Reading an antibody interface on acyl carrier protein, one mutation at a time

The binder covers a face of its target built from helices and the loops joining them, where greasy side chains lie beside positive and negative ones. The target is acyl carrier protein from Cellvibrio, a small protein that carries growing fatty acid chains. The binder is an antibody Fv, a VH domain paired with a VL domain. Everything below, structures and outcomes alike, is computed: plausible, but not tested by any measurement.

Target sequence: MIHTRDSLLTRIADILQEQFDVEPGSITLDSRLREDLDIDSIDAVNLMIELKSITAKQITLENFHQVKTIGDLIDAILAFLSQENAQGQAAH

Starting design: VH: QVQLQQSGAELMKPGASVKISCKATGYAFTKFDMAWVKQRPGHGLEWIGEIDPEYGDTNYNEKFKGKATFTADTSSNTAYMQLSSLTSEDSAVYYCARFIDLFKIFDYWGQGTTLTVSS VL: DIQMTQTTSSLSASLGDRVTISCRASQDISNLLNWYQQKPDGTVKLLIYYTSNLQSGVPSRFSGSGSGTDYSLTISNLEQEDIATYFCQQGASYPITFGGGTKLEIK

Computed backbone of the complex, before any changes:
């Protein structure tokens, strides 16, 4: 499965709309999870659980310590996936 | 080697104002919020609020609205808290702490600043 | 507001003991519970975040557990440097609140 910034934005936006009732027009790379989208800390933990549908493995809290915006979230997901691909390559 | 260095102890009169500083080193200052916490003897820890140094947004505990004002100077990597209209109830140790806003974690703390307000 | 209760305010134990400090929330906080250590000189450090995650540089004799409203911090092999006051803190909703603290002393 190939992940790009655009494909991740689309999938994250779907999750936010469907699971967290976020308005589609408010979802941009610069949107702040708490201040702009009303994602609280409980929502953030649940969002991490829903992201397993993208990453196949559960992402840890450490991956998101610097996340404030949707763009930051995408960068954290891409960093996690890059780390997992390196581990998989070592197995080959 | 995240470090938060706070300004020194203050002795103040009632009615005055004081500004406590918190200088951050060892990390990208704008990537984390800075929170402030009050501790009076026997009263545990009280969250005062936080500031986002990147956007300038602040969030205050209702108990401290009008009492505390946060600012941040990104050129010196220093956060500030001003306490106004001081009373004896403001006598406490005040901490700054690096704050992970998404999960509400205070992961590194300053050494504390003792404020004494006496008539 | 979510009240955080540490019913034991002071606790004495011997070196090498296993010590458990309890923390209770007035409502479900979904494991958004952190533990802090305050040394007698006033120095504060994060020990545990999100119930059971050990902060970098914290000795492995510290561990956390719990769910819902009931949480605990365990020190498995008490050392002299563990003389401190321990605070829990919830991050589930504003205002952020701390427990009253548990002061740990060595007999």

Residues are numbered sequentially along each chain, not by an antibody scheme. On the target, the covered helices offer Leu33, Arg34, Glu35, Ser41, Ile42, Ala44, Val45, Leu61, Glu62 and Phe64; the loops offer Arg32 and His65 through Thr69. In the starting model, CDR-H3 supplies the greasy centre: VH Leu102 sits on target Leu33, Ala44 and Val67, and VH Phe103 on Ala44, Val45, Met48, Leu61, Phe64 and His65. Around it, VH Asp33 and Asp52 pair with target Lys68, VH Asp57 pairs with Arg32, and VL Leu32 and Tyr50 cover Ser41, Ile42, Val45 and Leu61. The starting design is the first incumbent, and each variant is compared with the incumbent of its moment.

The first variant carries two VH mutations, Phe32Tyr in CDR-H1 and Lys104Ala in CDR-H3. Does it gain or lose affinity relative to the incumbent?
Result: It is predicted to lose affinity, by a large margin, so the incumbent stays. Phe32 packs on target Gln66; Tyr32 packs on His65 and Gln66 and adds a hydrogen bond to Gln66. Lys104 sits near Arg34, a like charge, while Ala104 only grazes Ser41. These contacts do not explain so large a drop, and the two mutations cannot be separated.

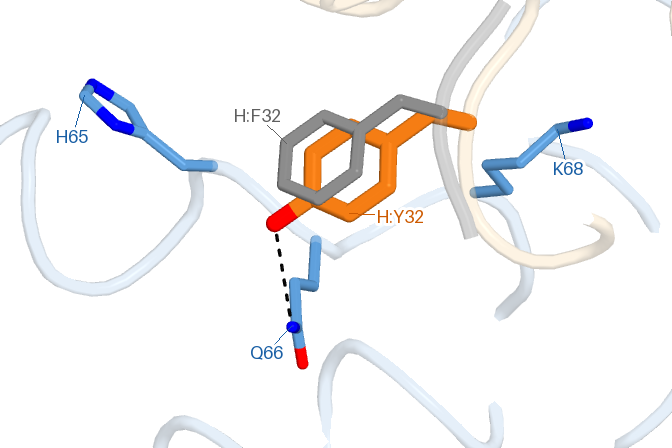
Close-up of VH Phe32Tyr, with the old side chain in gray, the new one in orange and target His65, Gln66 and Lys68 in blue. Dashes in these pictures mark polar contacts in a single prediction; the text follows the consensus of the predictions, so the two can differ.

What does VH Glu54Gln, in CDR-H2, do to how well the binder recognises the target?
Result: Recognition is predicted to look essentially the same, and the incumbent stays. Neither Glu54 nor Gln54 holds a steady contact with the target here, which probably explains why losing the charge matters so little.

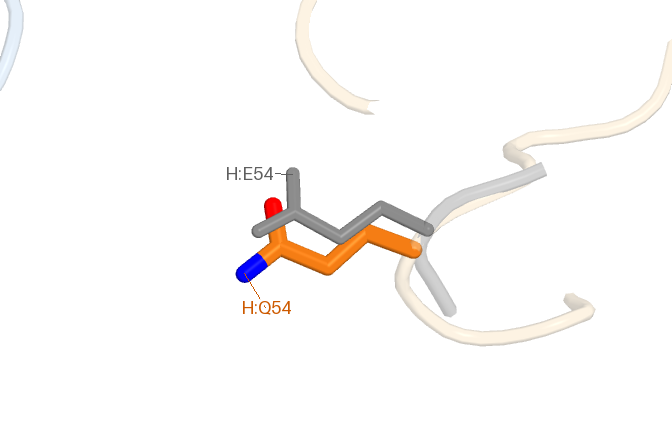
Close-up of VH Glu54Gln, with no target residue near enough to be drawn.

Is binding to the target diminished when VH Lys104, in CDR-H3, becomes leucine (Lys104Leu)?
Result: No; it is predicted to be enhanced, and this variant becomes the incumbent. Lys104 sits near target Arg34 with the same charge, whereas Leu104 packs on Arg34. VH Asp101 and Leu102 also gain backbone hydrogen bonds to Arg34, and VH Asp52 gains a salt bridge with Arg32. A likely reason is that leucine swaps a repulsion for a packing contact.

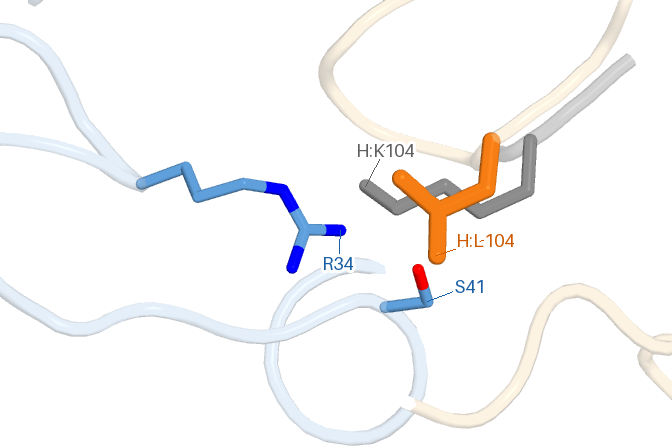
Close-up of VH Lys104Leu beside target Arg34 and Ser41.

Take VH Ile105Glu, in CDR-H3, together with VL Leu32Val, in CDR-L1. Does the variant retain, exceed or fall short of the incumbent's binding?
Result: It is predicted to fall short, and the incumbent stays. Ile105 hardly meets target His65, and Glu105 hydrogen-bonds to it. VL Leu32 packs on Ser41 and Ile42, but Val32 reaches only Ser41. Elsewhere VH Asp101 loses its salt bridge and packing with Arg34, and VH Leu102 its packing on Leu33. Those losses may outweigh the new hydrogen bond, though neither mutation can be blamed alone.

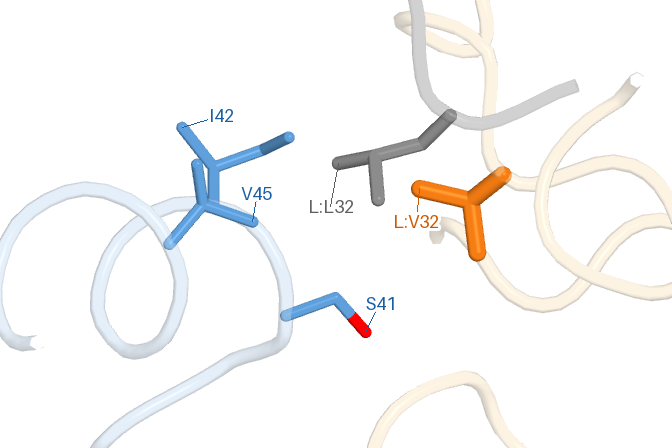
Close-up of VL Leu32Val beside target Ser41, Ile42 and Val45.

Now combine VH Phe99Leu, in CDR-H3, with VL Ser30Pro, in CDR-L1. Would you expect affinity to be lost or gained?
Result: The prediction is a gain, and this variant is the new incumbent. Position 99 has no steady target contact before or after, and VL position 30 packs on target Ile42 as serine and as proline. The contacts therefore leave the improvement unexplained, and nothing shows which mutation brings it.

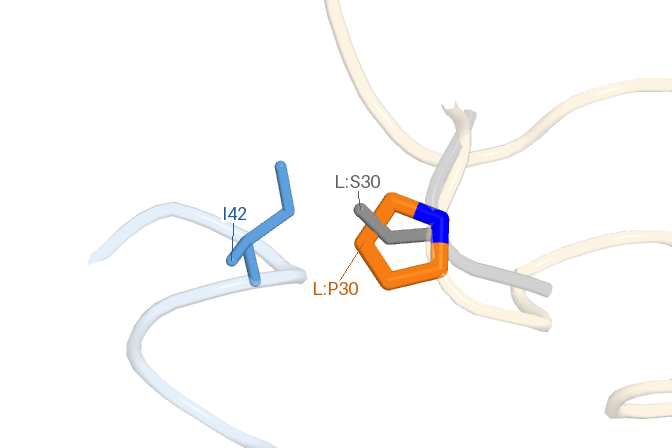
Close-up of VL Ser30Pro beside target Ile42.

How does VH Phe103Arg, in CDR-H3, affect recognition of the target?
Result: Recognition is predicted to suffer badly, and the incumbent stays. Phe103 packs on target Ala44, Val45, Met48, Leu61 and Phe64. With Arg103 the model no longer places the binder reliably, so there are no new contacts to interpret. The likely problem is a charged side chain facing a greasy surface.

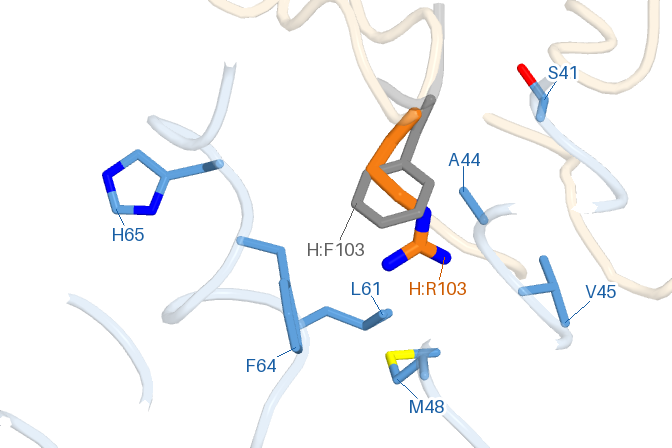
Close-up of VH Phe103Arg with target Ser41, Ala44, Val45, Met48, Leu61, Phe64 and His65.

Three mutations come together next: VH Asp101His and Phe106Met, both in CDR-H3, and VL Gly91Asn, in CDR-L3. Is binding diminished?
Result: No, the prediction is stronger binding, and this variant takes over as the incumbent. Asp101 has a salt bridge, packing and a backbone hydrogen bond with target Arg34, but lies close to Glu35, a like charge. His101 gives up those Arg34 contacts, hydrogen-bonds to Glu35 and packs on Lys68. Position 106 has no steady contact either way, and VL Asn91 loses glycine's backbone hydrogen bond to Ser41. VH Glu54 now forms a salt bridge with Lys68. Relief of the clash of charges at Glu35 may help, but the mutations are not tested apart.

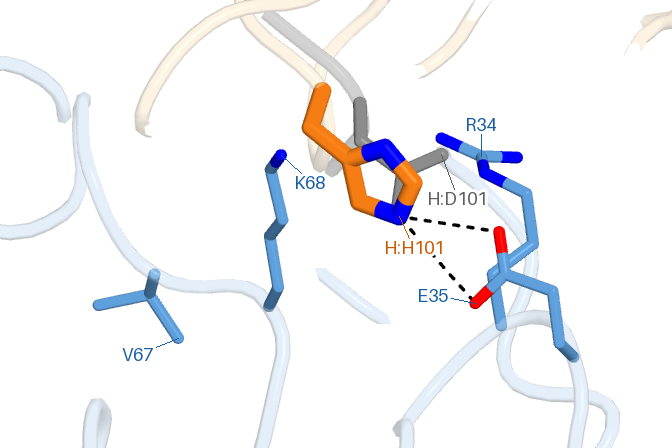
Close-up of VH Asp101His beside target Arg34, Glu35, Val67 and Lys68.

Consider VH Asp33Leu, in CDR-H1, VH Asp52Gln, in CDR-H2, and VL Pro30Lys, in CDR-L1, all in one variant. Does it match, beat or fall short of the incumbent?
Result: It is predicted to fall far short, and the incumbent stays. Asp33 and Asp52 both form salt bridges with target Lys68, and VL Pro30 packs on Ile42. The model finds no reliable placement for the variant, so its contacts cannot be read. Removing two negative charges that face Lys68 is a plausible cause, but the VL mutation may contribute.

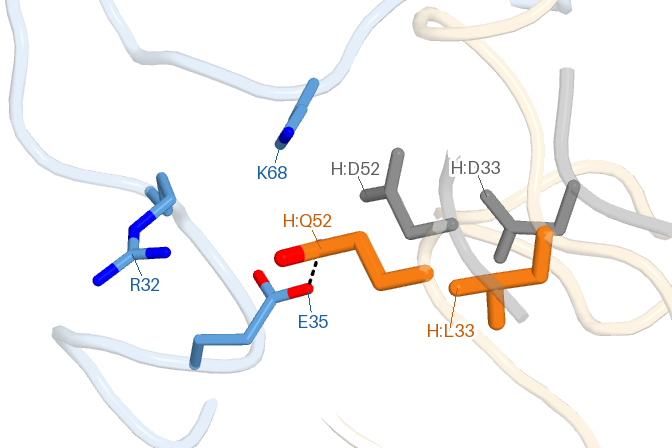
Close-up of VH Asp52Gln and Asp33Leu beside target Arg32, Glu35 and Lys68.

Does the single mutation VH Leu102Gly, in CDR-H3, gain or lose affinity?
Result: A large loss is predicted, and the incumbent stays. Leu102 packs on target Leu33, Ala44 and Val67, with backbone hydrogen bonds to Arg34 and Ser41. Gly102 keeps only light touches. VL Tyr50 also lets go of Leu61, and VL Ala92 of Ile42. The missing greasy side chain is the likely cause, since new contacts elsewhere, such as VH Asp52 with Arg32, do not make up for it.

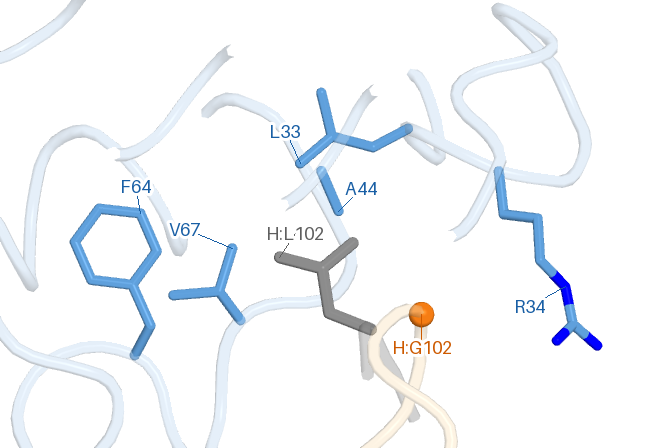
Close-up of VH Leu102Gly with target Leu33, Arg34, Ala44, Phe64 and Val67.

What happens to recognition with VH Asp52Pro, in CDR-H2, VH Leu104Val, in CDR-H3, and VL Tyr50Met, in CDR-L2?
Result: Recognition is predicted to be much poorer, and the incumbent stays. Asp52's salt bridge with target Lys68 disappears, and Pro52 scarcely meets that residue. Leu104 packs on Arg34, while Val104 only brushes it. VL Tyr50 packs on Val45 and Leu61, Met50 on Leu61 alone. Losing the charge pair with Lys68 probably hurts, but the shares are unknown.

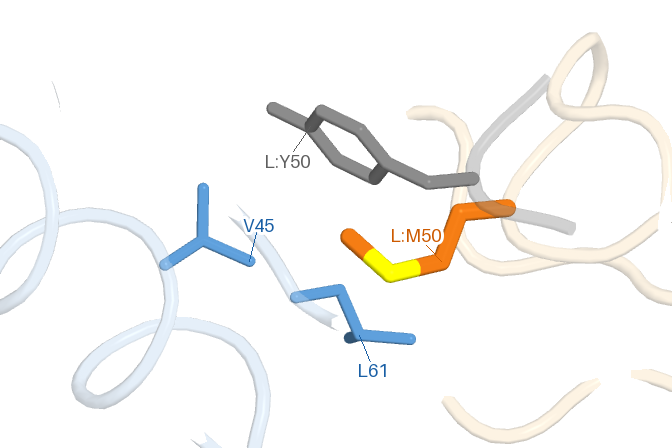
Close-up of VL Tyr50Met beside target Val45 and Leu61.

Is binding diminished by VH Phe103Asn, in CDR-H3?
Result: Yes, it is predicted to be weaker, and the incumbent stays. Phe103 packs on target Ala44, Val45, Leu61 and Phe64; Asn103 makes only faint contact with Ser41, Ala44, Leu61 and His65. VH Leu102 also loses its packing on Val67. A small polar side chain is probably a poor substitute for a large aromatic one on this greasy patch.

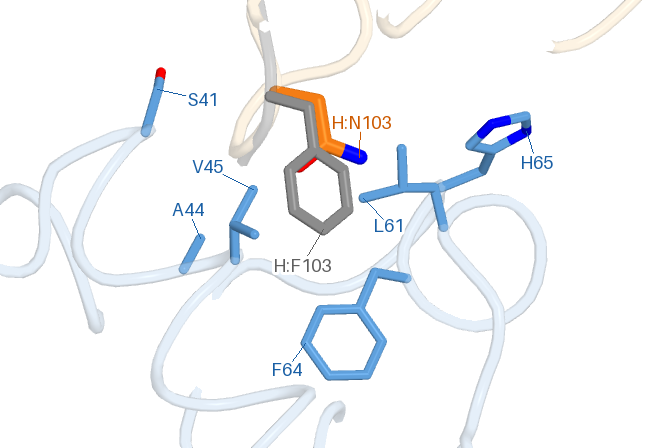
Close-up of VH Phe103Asn with target Ser41, Ala44, Val45, Leu61, Phe64 and His65.

Next, VH Asp52Glu, in CDR-H2, is paired with VH Leu102Asn, in CDR-H3. Does the variant hold, exceed or fall short of the incumbent's binding?
Result: It is predicted to fall far short, and the incumbent stays. Glu52 keeps the salt bridge with target Lys68, though not the packing. Leu102's packing on Leu33, Ala44 and Val67 is gone, as are its backbone hydrogen bonds; Asn102's side chain instead hydrogen-bonds to the backbone of Val67. The polar replacement at 102 is the likelier culprit, but the pair is not separated.

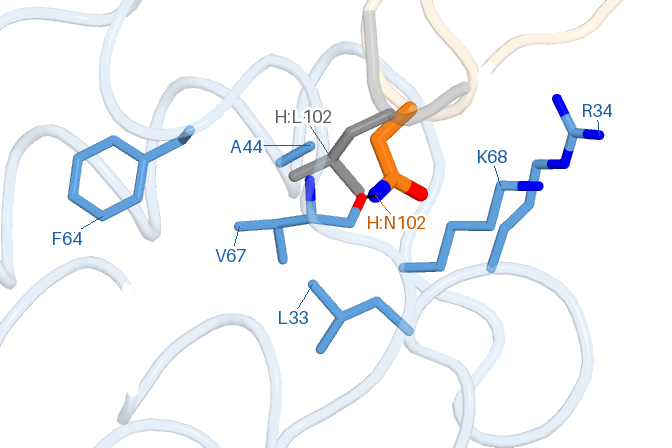
Close-up of VH Leu102Asn with target Leu33, Arg34, Ala44, Phe64, Val67 and Lys68.

With VH Leu102Met, in CDR-H3, and VL Asn53Tyr, in CDR-L2, is affinity gained or lost?
Result: Neither is predicted, and the incumbent stays. Met102 keeps Leu102's packing and backbone hydrogen bonds, and also packs on target Arg34 and Ile39. VL Asn53 lightly touches Leu61, and Tyr53 has no steady contact. Methionine is also greasy and unbranched, which may be why it serves about as well.

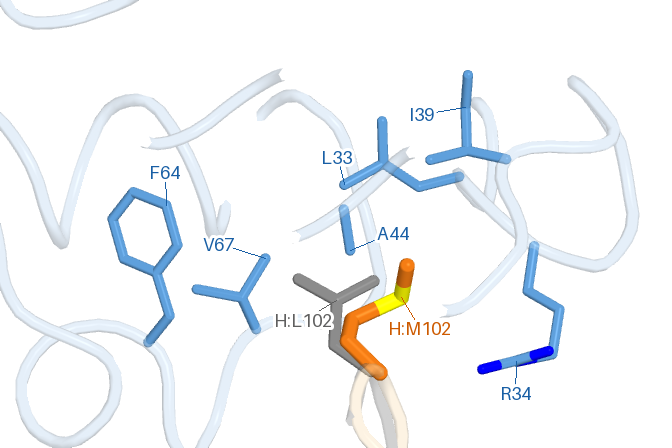
Close-up of VH Leu102Met with target Leu33, Arg34, Ile39, Ala44, Phe64 and Val67.

How do VH Glu54Thr, in CDR-H2, and VL Leu32Asn, in CDR-L1, together affect recognition?
Result: Recognition is predicted to suffer, and the incumbent stays. Glu54 has a salt bridge with target Lys68 that uncharged Thr54 cannot form. VL Leu32 packs on Ser41 and Ile42, while Asn32 only skims them. Either loss could matter, and the variant does not say which does.

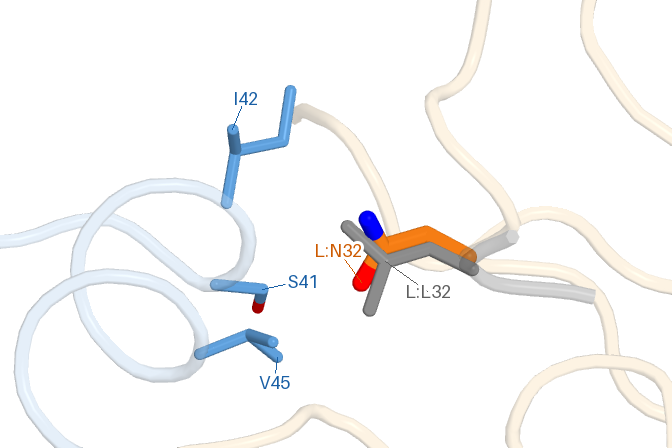
Close-up of VL Leu32Asn beside target Ser41, Ile42 and Val45.

Is binding diminished when VH His101Trp and VL Ala92Tyr, in CDR-H3 and CDR-L3, are combined?
Result: Yes, and the predicted drop is large; the incumbent stays. His101 hydrogen-bonds to target Glu35 and packs on Lys68, whereas Trp101 packs on Leu33 and Arg34. VL Ala92 packs on Ile42, but Tyr92 hardly meets it. The whole binder shifts, and VH Leu102 loses its packing on Leu33 and its backbone hydrogen bonds. The added bulk may force that shift, from either chain.

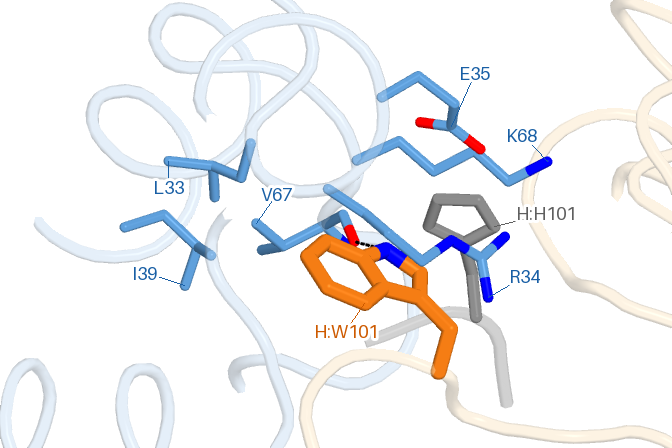
Close-up of VH His101Trp with target Leu33, Arg34, Glu35, Ile39, Val67 and Lys68.

Now VH Tyr55Pro, in CDR-H2, joins VH Leu102Phe, in CDR-H3. Where does this variant stand against the incumbent?
Result: Far below it, by prediction, and the incumbent stays. Tyr55 packs on target Arg32, and Pro55 has no steady contact. Phe102 still packs on Leu33 and Ala44 and adds Ile39, but loses Val67 and the backbone hydrogen bond to Ser41. VH Glu54 also loses its salt bridge with Lys68. Greasiness alone may not be enough at 102, although Tyr55Pro could account for much of the drop.

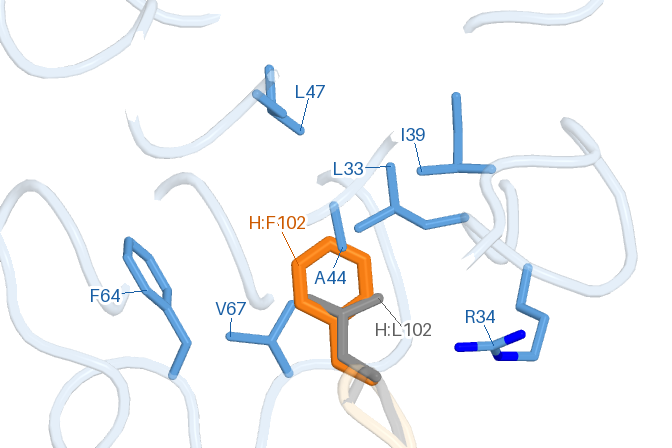
Close-up of VH Leu102Phe with target Leu33, Arg34, Ile39, Ala44, Leu47, Phe64 and Val67.

Does VL Tyr49Leu, a framework mutation, gain or lose affinity?
Result: Neither, by prediction, and the incumbent stays. Tyr49 packs on target Leu61 and Glu62 and hydrogen-bonds to Glu62; Leu49 has no steady contact. VL Asn91 gains a backbone hydrogen bond to Ser41, which may offset part of the loss. Otherwise the contacts would suggest a drop that the prediction does not show.

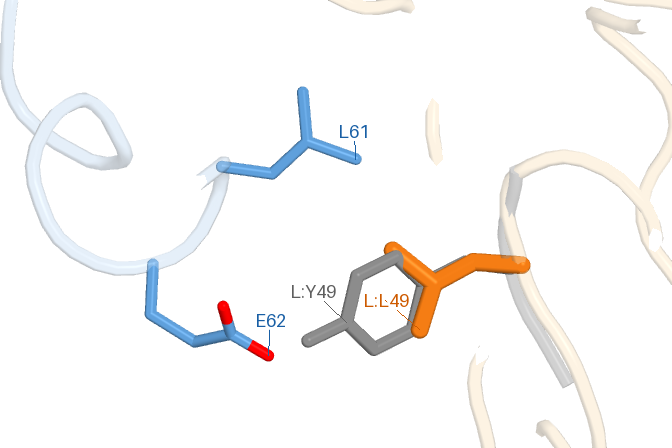
Close-up of VL Tyr49Leu beside target Leu61 and Glu62.

Finally, VH Lys31Arg, in CDR-H1, is combined with VH His101Trp and Leu102Gly, in CDR-H3. What becomes of recognition?
Result: It is predicted to be far worse, and the incumbent stays. Arg31 gains a salt bridge with target Asp72, and Trp101 packs broadly, from Leu33 to Ala44. Yet Gly102 gives up Leu102's packing, the binder shifts, and VH Asp33 and Asp52 exchange Lys68 for Arg34. Losing the leucine is a likely contributor, since Leu102Gly alone is also predicted to be much worse.

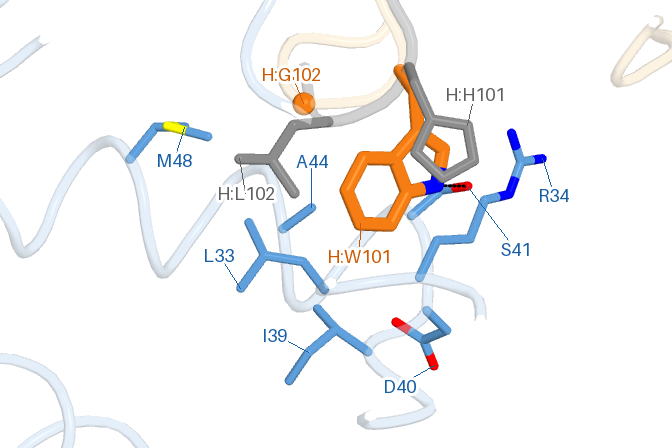
Close-up of VH His101Trp and Leu102Gly, the old binder laid onto the new pose, with target Leu33, Arg34, Ile39, Asp40, Ser41, Ala44 and Met48.

The overall best is therefore the variant that brought in VH Asp101His, Phe106Met and VL Gly91Asn, on top of VH Lys104Leu, VH Phe99Leu and VL Ser30Pro. It is predicted to bind far better than the starting design, and its modelled interface is confident.

Final design: VH: QVQLQQSGAELMKPGASVKISCKATGYAFTKFDMAWVKQRPGHGLEWIGEIDPEYGDTNYNEKFKGKATFTADTSSNTAYMQLSSLTSEDSAVYYCARLIHLFLIMDYWGQGTTLTVSS VL: DIQMTQTTSSLSASLGDRVTISCRASQDIPNLLNWYQQKPDGTVKLLIYYTSNLQSGVPSRFSGSGSGTDYSLTISNLEQEDIATYFCQQNASYPITFGGGTKLEIK

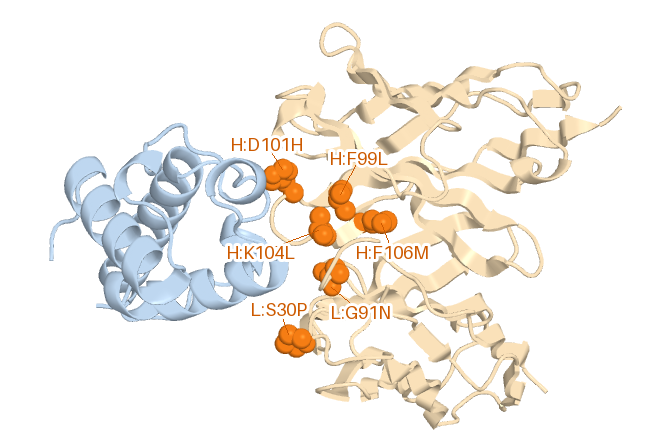
The whole final complex, target in pale blue and binder in pale orange, with side chains that differ from the start as orange spheres.

What does this target want from a binder? The predictions favor a greasy centre in CDR-H3. VH 103 wants a large aromatic side chain against target Ala44, Val45, Leu61 and Phe64; arginine and asparagine, each tried alone, are both predicted to be worse. VH 102 wants leucine or, it seems, methionine against Leu33, Ala44 and Val67; glycine alone costs a great deal, while asparagine and phenylalanine fare badly only in company. At VH 104, leucine beside Arg34 is favored over lysine; alanine and valine appear only in poor combinations.

Around that centre, charge should complement charge. Acidic side chains at VH 33 and 52 suit Lys68, and losing them coincides with large predicted drops, though never in isolation. Glutamate at VH 54 may help once it reaches Lys68, but is dispensable where it does not. Histidine at VH 101 is favored near Glu35, with its own share unproven, and tryptophan there accompanies a shifted binder both times. On VL, leucine at 32 looks preferable to valine or asparagine, again only from combined mutations, while position 49 tolerates change. Best avoided are charged or small polar side chains in the greasy centre, and positive charge close to Arg34.